Q: The target is the ascorbate-specific PTS system EIIA component from Bacillota.

Target sequence: MSNIFTEETIQITDKQLGWKEAIRTCAQPLLNNGSITDRYVESMIEVAEEMGPFFDFGKNVAVPHSRPENGVNKKGVSILKVENQVDLLDLKDHPISIFIVLAAEDNSSHLNILSSLSEILIDDEKVDALKSARTKEEILNIFNN

Starting binder sequence: MPRRYYDEYEREHIIFSKFIKLVSEVKTMEEFIEGLREYFSEEDIAELLKRPGIAKKFEKKLQ

A model of the two together, with the target as the first chain:
Amino acid sequence: MSNIFTEETIQITDKQLGWKEAIRTCAQPLLNNGSITDRYVESMIEVAEEMGPFFDFGKNVAVPHSRPENGVNKKGVSILKVENQVDLLDLKDHPISIFIVLAAEDNSSHLNILSSLSEILIDDEKVDALKSARTKEEILNIFNN
Amino acid sequence: MPRRYYDEYEREHIIFSKFIKLVSEVKTMEEFIEGLREYFSEEDIAELLKRPGIAKKFEKKLQ
């Protein structure tokens, strides 16, 4: 399995962001490296506005994604840790500290990436470590170990 | 705009959220597999269980 978790797609910010701004900020490295298009970024926001906060993964983690035909060129994952919690859709019962944008070329890749994320998110110690992390290297080590 | 039914990508997210909750609640692999069958085929469950992180989590939980 190729390693989709790299330091270049990890960000930490202490800015107070709106939920749309957080998704756009999180997606920027994948946009910059050509993995996704501007259309894909906006489609993730549009799906949330249409369907509600369905990509709230629990444990203060959101995994924004959309259909690959909306603009996935190659699979990738990008991570944004926000030091100031963001209420997804401005809903107070959906507080998010970690955004993980998921870009998958097809359903099989989507399931594989979700499975990889689930391996981490079922481990409460790793989730606590993510919330406590202060550097990109710390976050990368959690996803690679 | 009227809400449409969930597509396969959205449904997979919901299933994996339930999977994470199920892992925290069950005591045996049998209970876990029974909980997954509502949303996954036997082939998909077999692939999921091959993942090292999931096997490790259950090994740790059963200790």

A: All structures and binding outcomes here are computed predictions, and none comes from an experiment.

Q: In the first trial, do the binder replacements Ser17→Arg and Gly53→Lys gain affinity?

A: No, predicted affinity falls. Ser17 only grazes target Asp56 and Phe57, and Gly53 grazes target Glu119 and Ile122. With both enlarged and positively charged, the binder has no reliable placement, so the starting design remains the parent sequence.

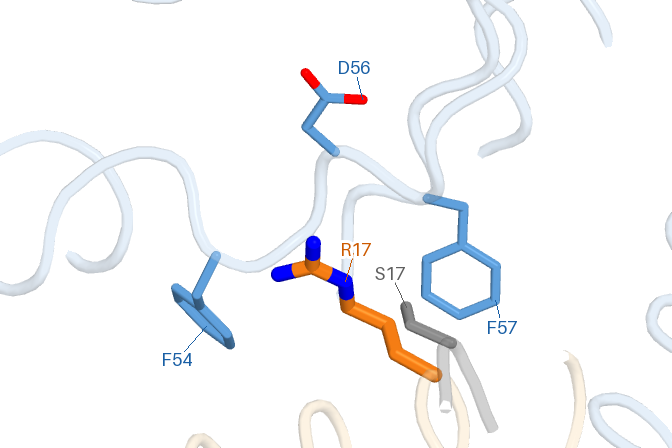
Ser17→Arg near target Phe54, Asp56 and Phe57, with the old side chain gray, the new one orange and target residues blue. In every panel, a dashed line is a polar contact in that particular model; the description keeps to bonds found in a majority of the models.

Q: How does Ser17→Arg alone affect the thermodynamic favourability of binding?

A: It goes down in the prediction, again without a dependable pose. Arginine is enough to hurt this parent sequence, although serine's faint contacts do not reveal why.

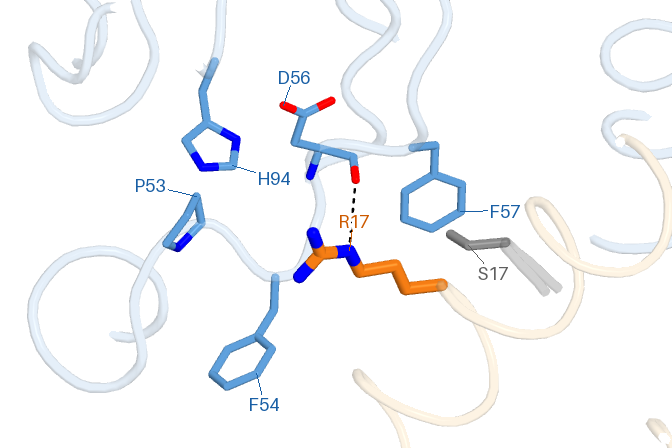
Ser17→Arg beside target Pro53, Phe54, Asp56 and Phe57.

Q: Are His13→Tyr, Val23→Thr and Arg51→Tyr together likely to harm binding?

A: No, they are predicted to help, and all enter the parent sequence. In the first helix, Tyr13 keeps histidine's packing against target Phe54, Phe55, Phe57 and His65, reaches His110, and hydrogen-bonds to the Val63 backbone. Thr23 still touches target Ile122 and adds a hydrogen bond to Lys59. In a loop, Tyr51 gives up arginine's salt bridge with target Glu119 but hydrogen-bonds to Ser115. This trial cannot apportion the credit.

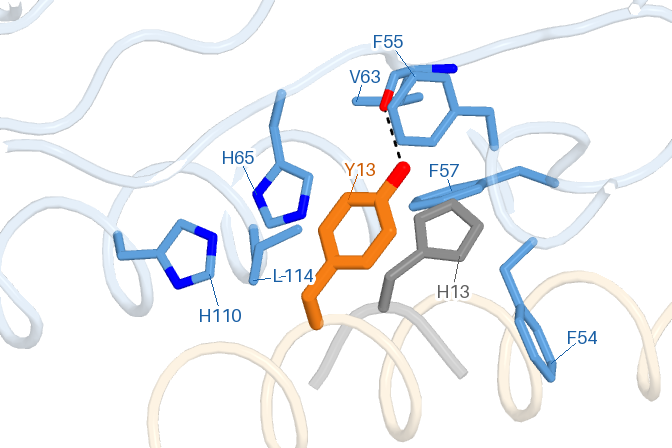
His13→Tyr among target Phe54, Phe55, Phe57, Val63, His65 and His110.

Q: Does pairing Phe19→Trp with Ile20→Ala gain affinity?

A: No, predicted affinity drops sharply and the binder's position becomes uncertain. In the parent sequence, Phe19 rests on target Ser118 and Ile122, and Ile20 on Phe57, Ser118 and Leu121. Tryptophan may crowd this largely nonpolar patch, or alanine may leave a gap.

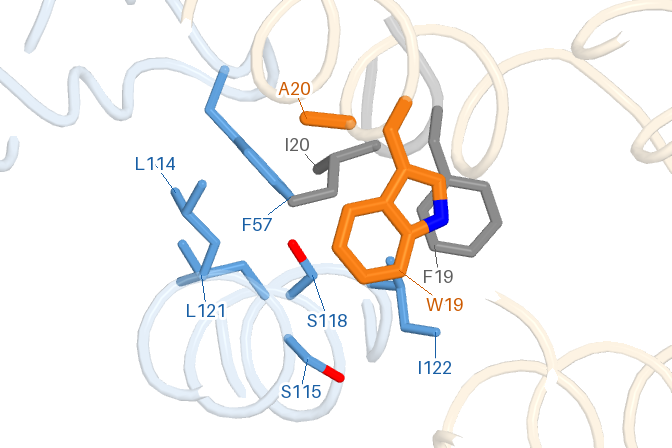
Phe19→Trp and Ile20→Ala facing target Phe57, Ser118, Leu121 and Ile122.

Q: How do Glu12→His and Ser24→Met affect the favourability of binding?

A: Computed favourability goes down steeply, and no credible complex emerges. Binder Glu12 lies against target Leu111, and Ser24 against Lys59. Those modest contacts explain neither the size of the loss nor which replacement causes it.

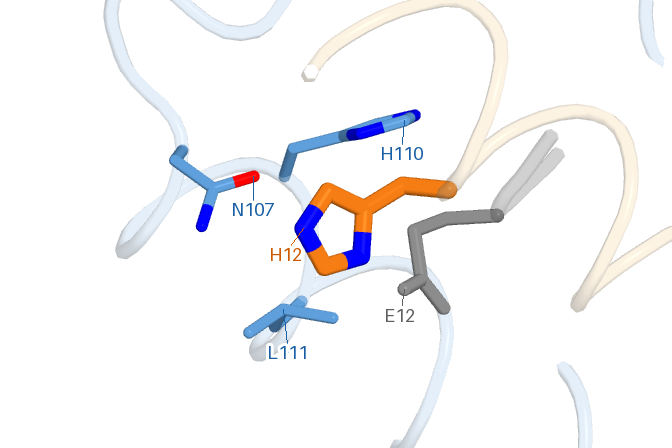
Glu12→His near target Asn107, His110 and Leu111.

Q: Is Tyr13→Phe likely to be harmful?

A: Yes, it is predicted to weaken binding. The ring still sits among target Phe54, Phe55, Phe57 and His65, but without the hydroxyl it cannot hydrogen-bond to the Val63 backbone. Binder Tyr9 also loses its bond to the target Ser66 backbone. The hydroxyl probably anchors the ring in this aromatic pocket.

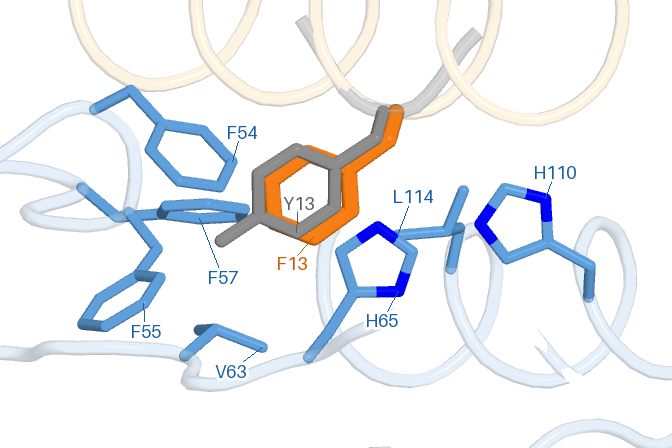
Tyr13→Phe among target Phe54, Phe57, Val63 and His65.

Q: Is Ile20→Phe a gain-of-affinity replacement?

A: No, modelled affinity is much lower, with no trustworthy pose. Isoleucine fits against target Phe57, Ser118 and Leu121. Phenylalanine is also hydrophobic, so its larger, rigid ring is the likely problem.

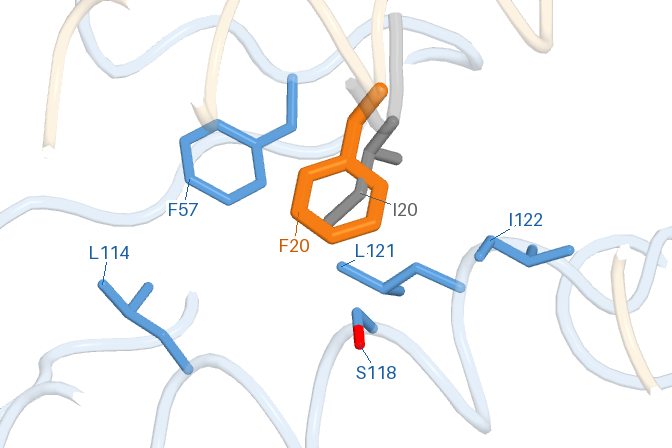
Ile20→Phe beside target Phe57, Ser118 and Leu121.

Q: What happens to favourability with Asp7→Asn, Ser24→Thr and Tyr51→Phe?

A: It is predicted to go down. Asn7 scarcely reaches target Arg67, with which aspartate forms a salt bridge. Phe51 touches target Ser115 but cannot keep tyrosine's hydrogen bond, while Thr24 meets Lys59 as serine does. Either lost polar interaction could contribute.

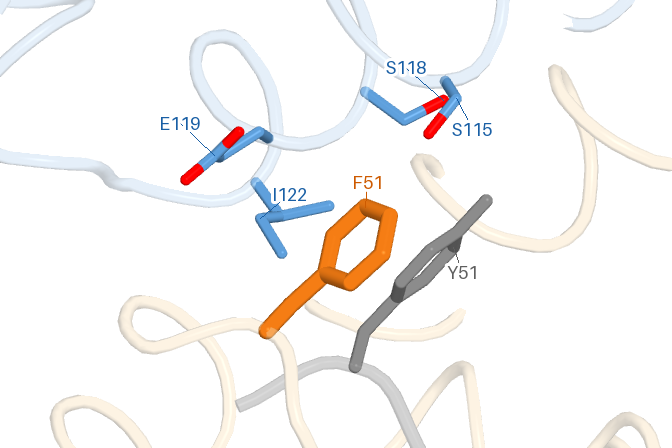
Tyr51→Phe near target Ser115, Ser118 and Glu119.

Q: Is Ser17→Arg likely to harm the current parent sequence?

A: No, here it is predicted to be beneficial, and it is kept. Serine now hydrogen-bonds to the target Phe54 backbone and touches Phe57. Arginine retains both and extends to the Asp56 backbone. Since the same replacement hurts the starting design, Tyr13, Thr23 or Tyr51 may position the helix so that arginine can reach these loop carbonyls.

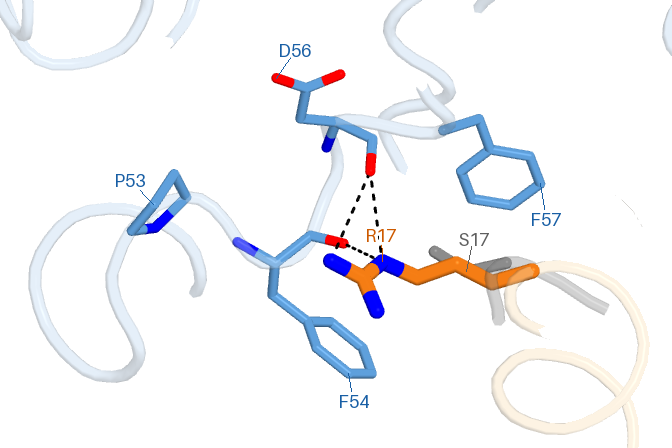
Ser17→Arg alongside target Phe54, Asp56 and Phe57.

Q: Does Tyr9→Trp gain affinity?

A: No, predicted affinity is about the same, and Tyr9 stays. Both rings lie on target Arg67, Pro68, Asn107 and His110. Tryptophan adds Ala104 and Asp106 but gives up His65 and the hydrogen bonds to Ser66 and His110, apparently an even trade.

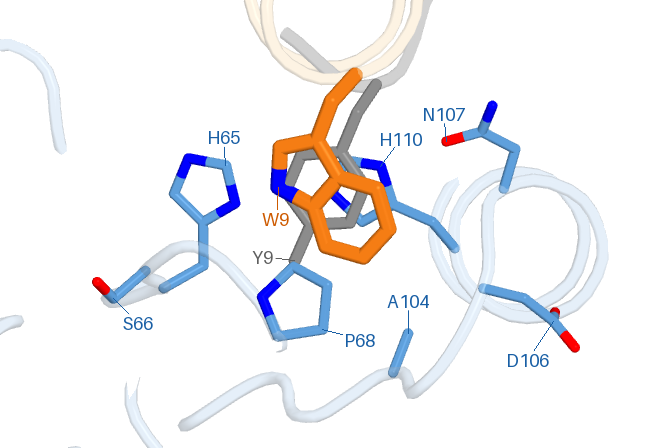
Tyr9→Trp near target His65, Ser66, Pro68, Ala104, Asp106 and His110.

Q: How do Tyr9→Arg and Glu10→Arg affect favourability?

A: It falls greatly in the prediction, leaving the pose unresolved. The pair removes the ring at binder position 9 and Glu10's salt bridge with target Arg67. Positive charges beside that arginine plausibly add repulsion.

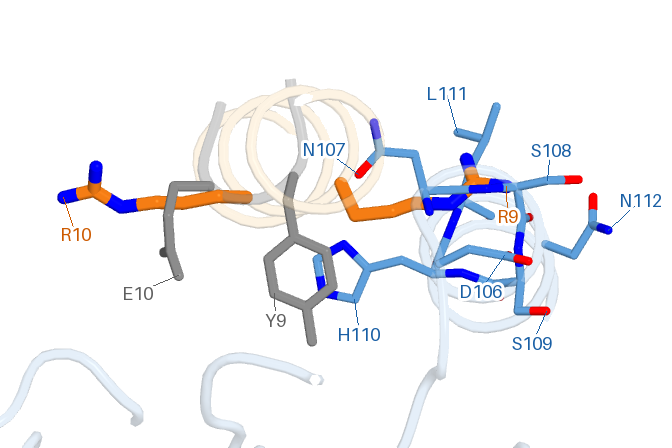
Tyr9→Arg and Glu10→Arg, laid onto the parent sequence's pose, with target Asp106, Asn107 and His110.

Q: Is Tyr13→Lys likely to be harmful?

A: Yes, it is predicted to be very harmful, and the binder finds no convincing placement. Tyrosine fills the space among target Phe54, Phe57, His65, His110 and Leu114 while bonding to Val63. Lysine would replace that ring with a flexible chain and probably bury a charge.

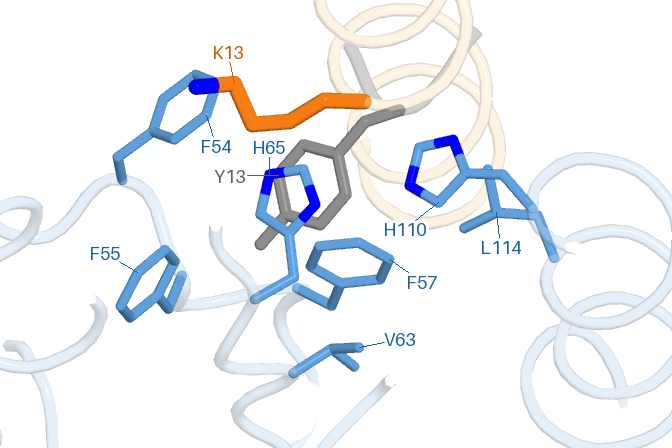
Tyr13→Lys, laid onto the parent sequence's pose, among target Phe54, Phe57, Val63 and His65.

Q: Does Tyr9→Thr improve affinity?

A: No, it greatly reduces predicted affinity. Of tyrosine's broad footprint, threonine retains only target His110, and binder Tyr13 loses touch with target His110 and Leu114. Given that tryptophan is tolerated, this position seems to need a large ring.

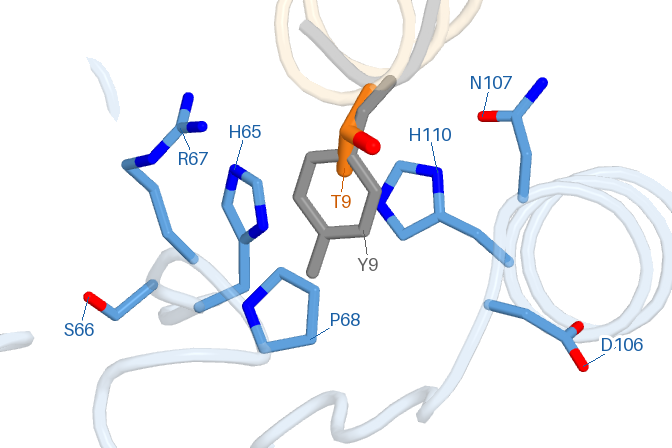
Tyr9→Thr near target His65, Arg67, Pro68 and His110.

Q: How is favourability affected by Arg3→Ile, Arg17→Ile, Lys21→Tyr and Lys56→Trp?

A: Modelled favourability drops a long way, with no reliable complex. Isoleucine cannot make Arg17's hydrogen bonds to the target loop, and tryptophan cannot make Lys56's salt bridges with target Asp123 and Glu125. Binder Lys21 leans on target Phe57, whereas Arg3 has no lasting contact. No single replacement can be blamed.

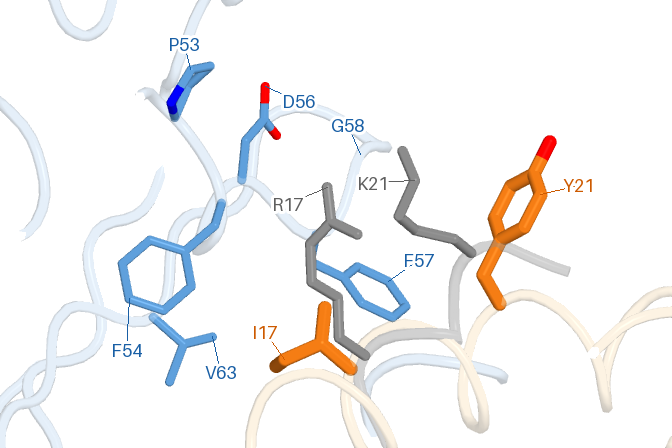
Arg17→Ile and Lys21→Tyr beside target Phe54, Asp56 and Phe57.

Q: Is Ile20→Val likely to harm binding?

A: No, it is predicted to be neutral, and Ile20 stays. Valine meets the same target residues, Phe57, Ser118 and Leu121. The site appears to accept a slightly smaller branched side chain more readily than a ring.

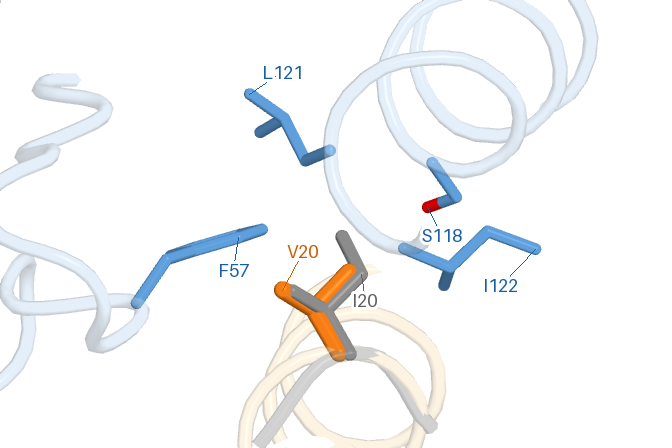
Ile20→Val facing target Phe57, Ser118 and Leu121.

Q: Do Phe16→Leu, Lys21→Glu and Ser24→Pro gain affinity?

A: No, predicted affinity is far lower and the binding mode is unclear. Phe16 covers target Leu111, Leu114, Ser115 and Ser118, which leucine may fill less well. Glu21 reverses a charge beside target Phe57, and proline may distort the binder's helix near target Lys59. Their effects cannot be separated.

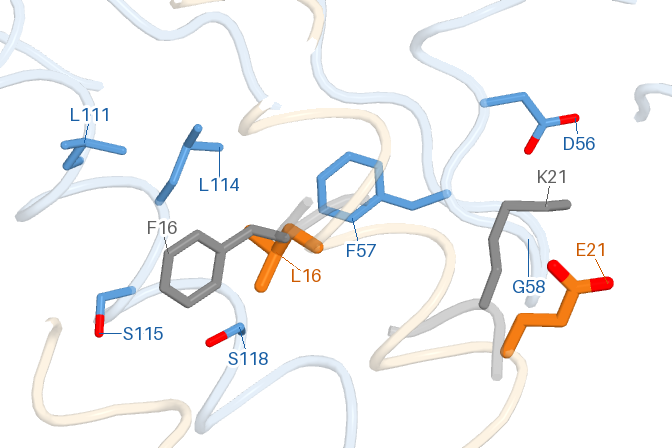
Phe16→Leu and Lys21→Glu with target Phe57, Leu111, Leu114 and Ser115.

Q: What do Tyr9→Trp and Met29→Lys together do to favourability?

A: It goes up greatly in the prediction, and both join the parent sequence. Trp9 makes the same trade as before, reaching target Ala104 and Asp106, and binder Glu10 gains a hydrogen bond to target His65. Since Trp9 alone is neutral, Lys29 makes the difference, at least alongside tryptophan. Yet position 29, in the second helix, has no steady target contact with either side chain, so the contacts leave the gain unexplained.

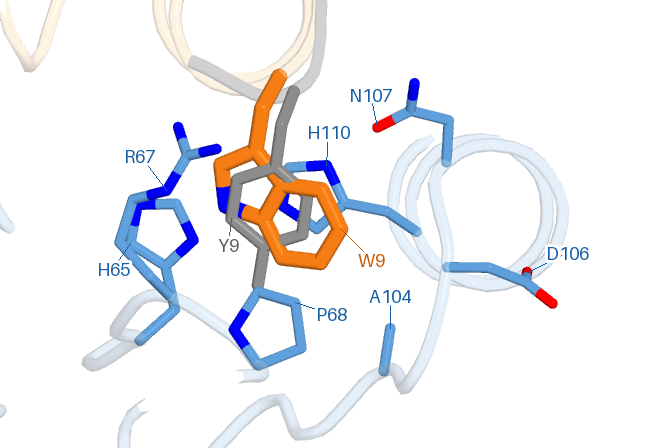
Tyr9→Trp against target Arg67, Pro68, Ala104, Asp106 and His110.

Q: Are Glu10→Asp, Glu47→Asp, Gly53→Lys and Lys56→Glu likely to be harmful?

A: No, the set is predicted to be beneficial and is carried forward. Asp10 exchanges the hydrogen bond to target His65 for a salt bridge with Arg67. In the fourth helix, Lys53 keeps glycine's backbone hydrogen bond to target Glu119 and adds packing against it. Asp47 loses a faint touch on target Leu111, and position 56 has no persistent contact before or after. The new interactions may help, but none is isolated.

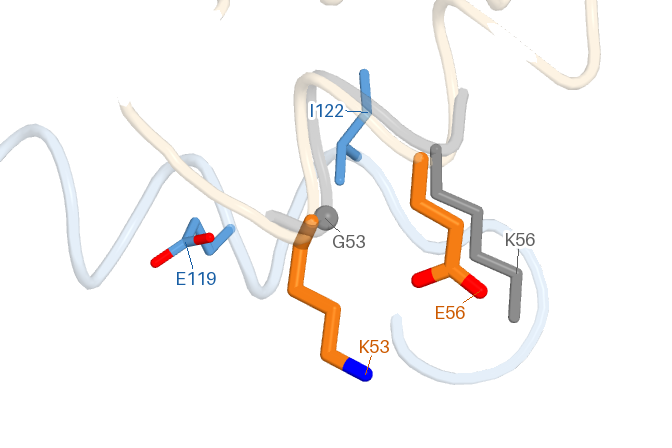
Gly53→Lys and Lys56→Glu with target Glu119 and Ile122.

Q: Which design is best overall?

A: The one from that trial, which has a confidently modelled interface and is predicted to bind far better than the start.

Its sequence is: MPRRYYDEWDREYIIFRKFIKLTSEVKTKEEFIEGLREYFSEEDIADLLKYPKIAEKFEKKLQ

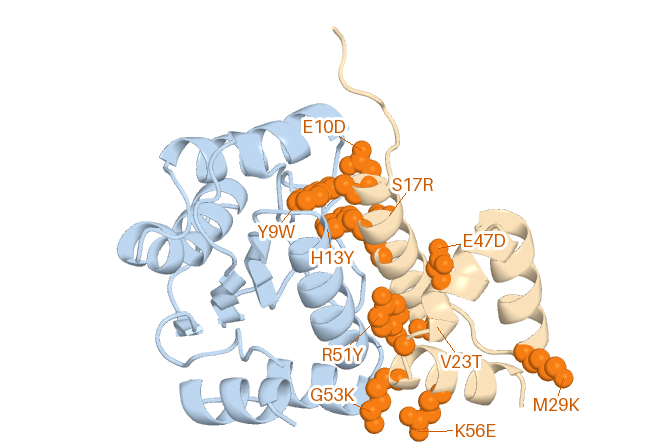
The whole final complex, with the target pale blue, the binder pale orange and side chains that differ from the start as orange spheres.

Q: What does this target want from a binder?

A: The predictions favor a helix with large rings at positions 9 and 13. Tryptophan or tyrosine at 9 covers target Pro68, Asn107 and His110, and tyrosine at 13 combines packing on Phe54 and Phe57 with a hydrogen bond to the Val63 backbone. Position 20 suits isoleucine or valine. Binder Phe16, Phe19 and Ile54 cover the target helix from Leu114 to Ile122, though none is tested alone.

Around this core, the favored design places acidic residues at 7 and 10 beside target Arg67, and Tyr51 and Lys53 against target Glu119. Arginine at 17 bonds to the target loop backbone, but helps only after other replacements. Lys29 is favored alongside Trp9 despite lying outside the interface.

The predictions argue against threonine at 9, lysine or phenylalanine at 13, phenylalanine at 20, and paired arginines at 9 and 10.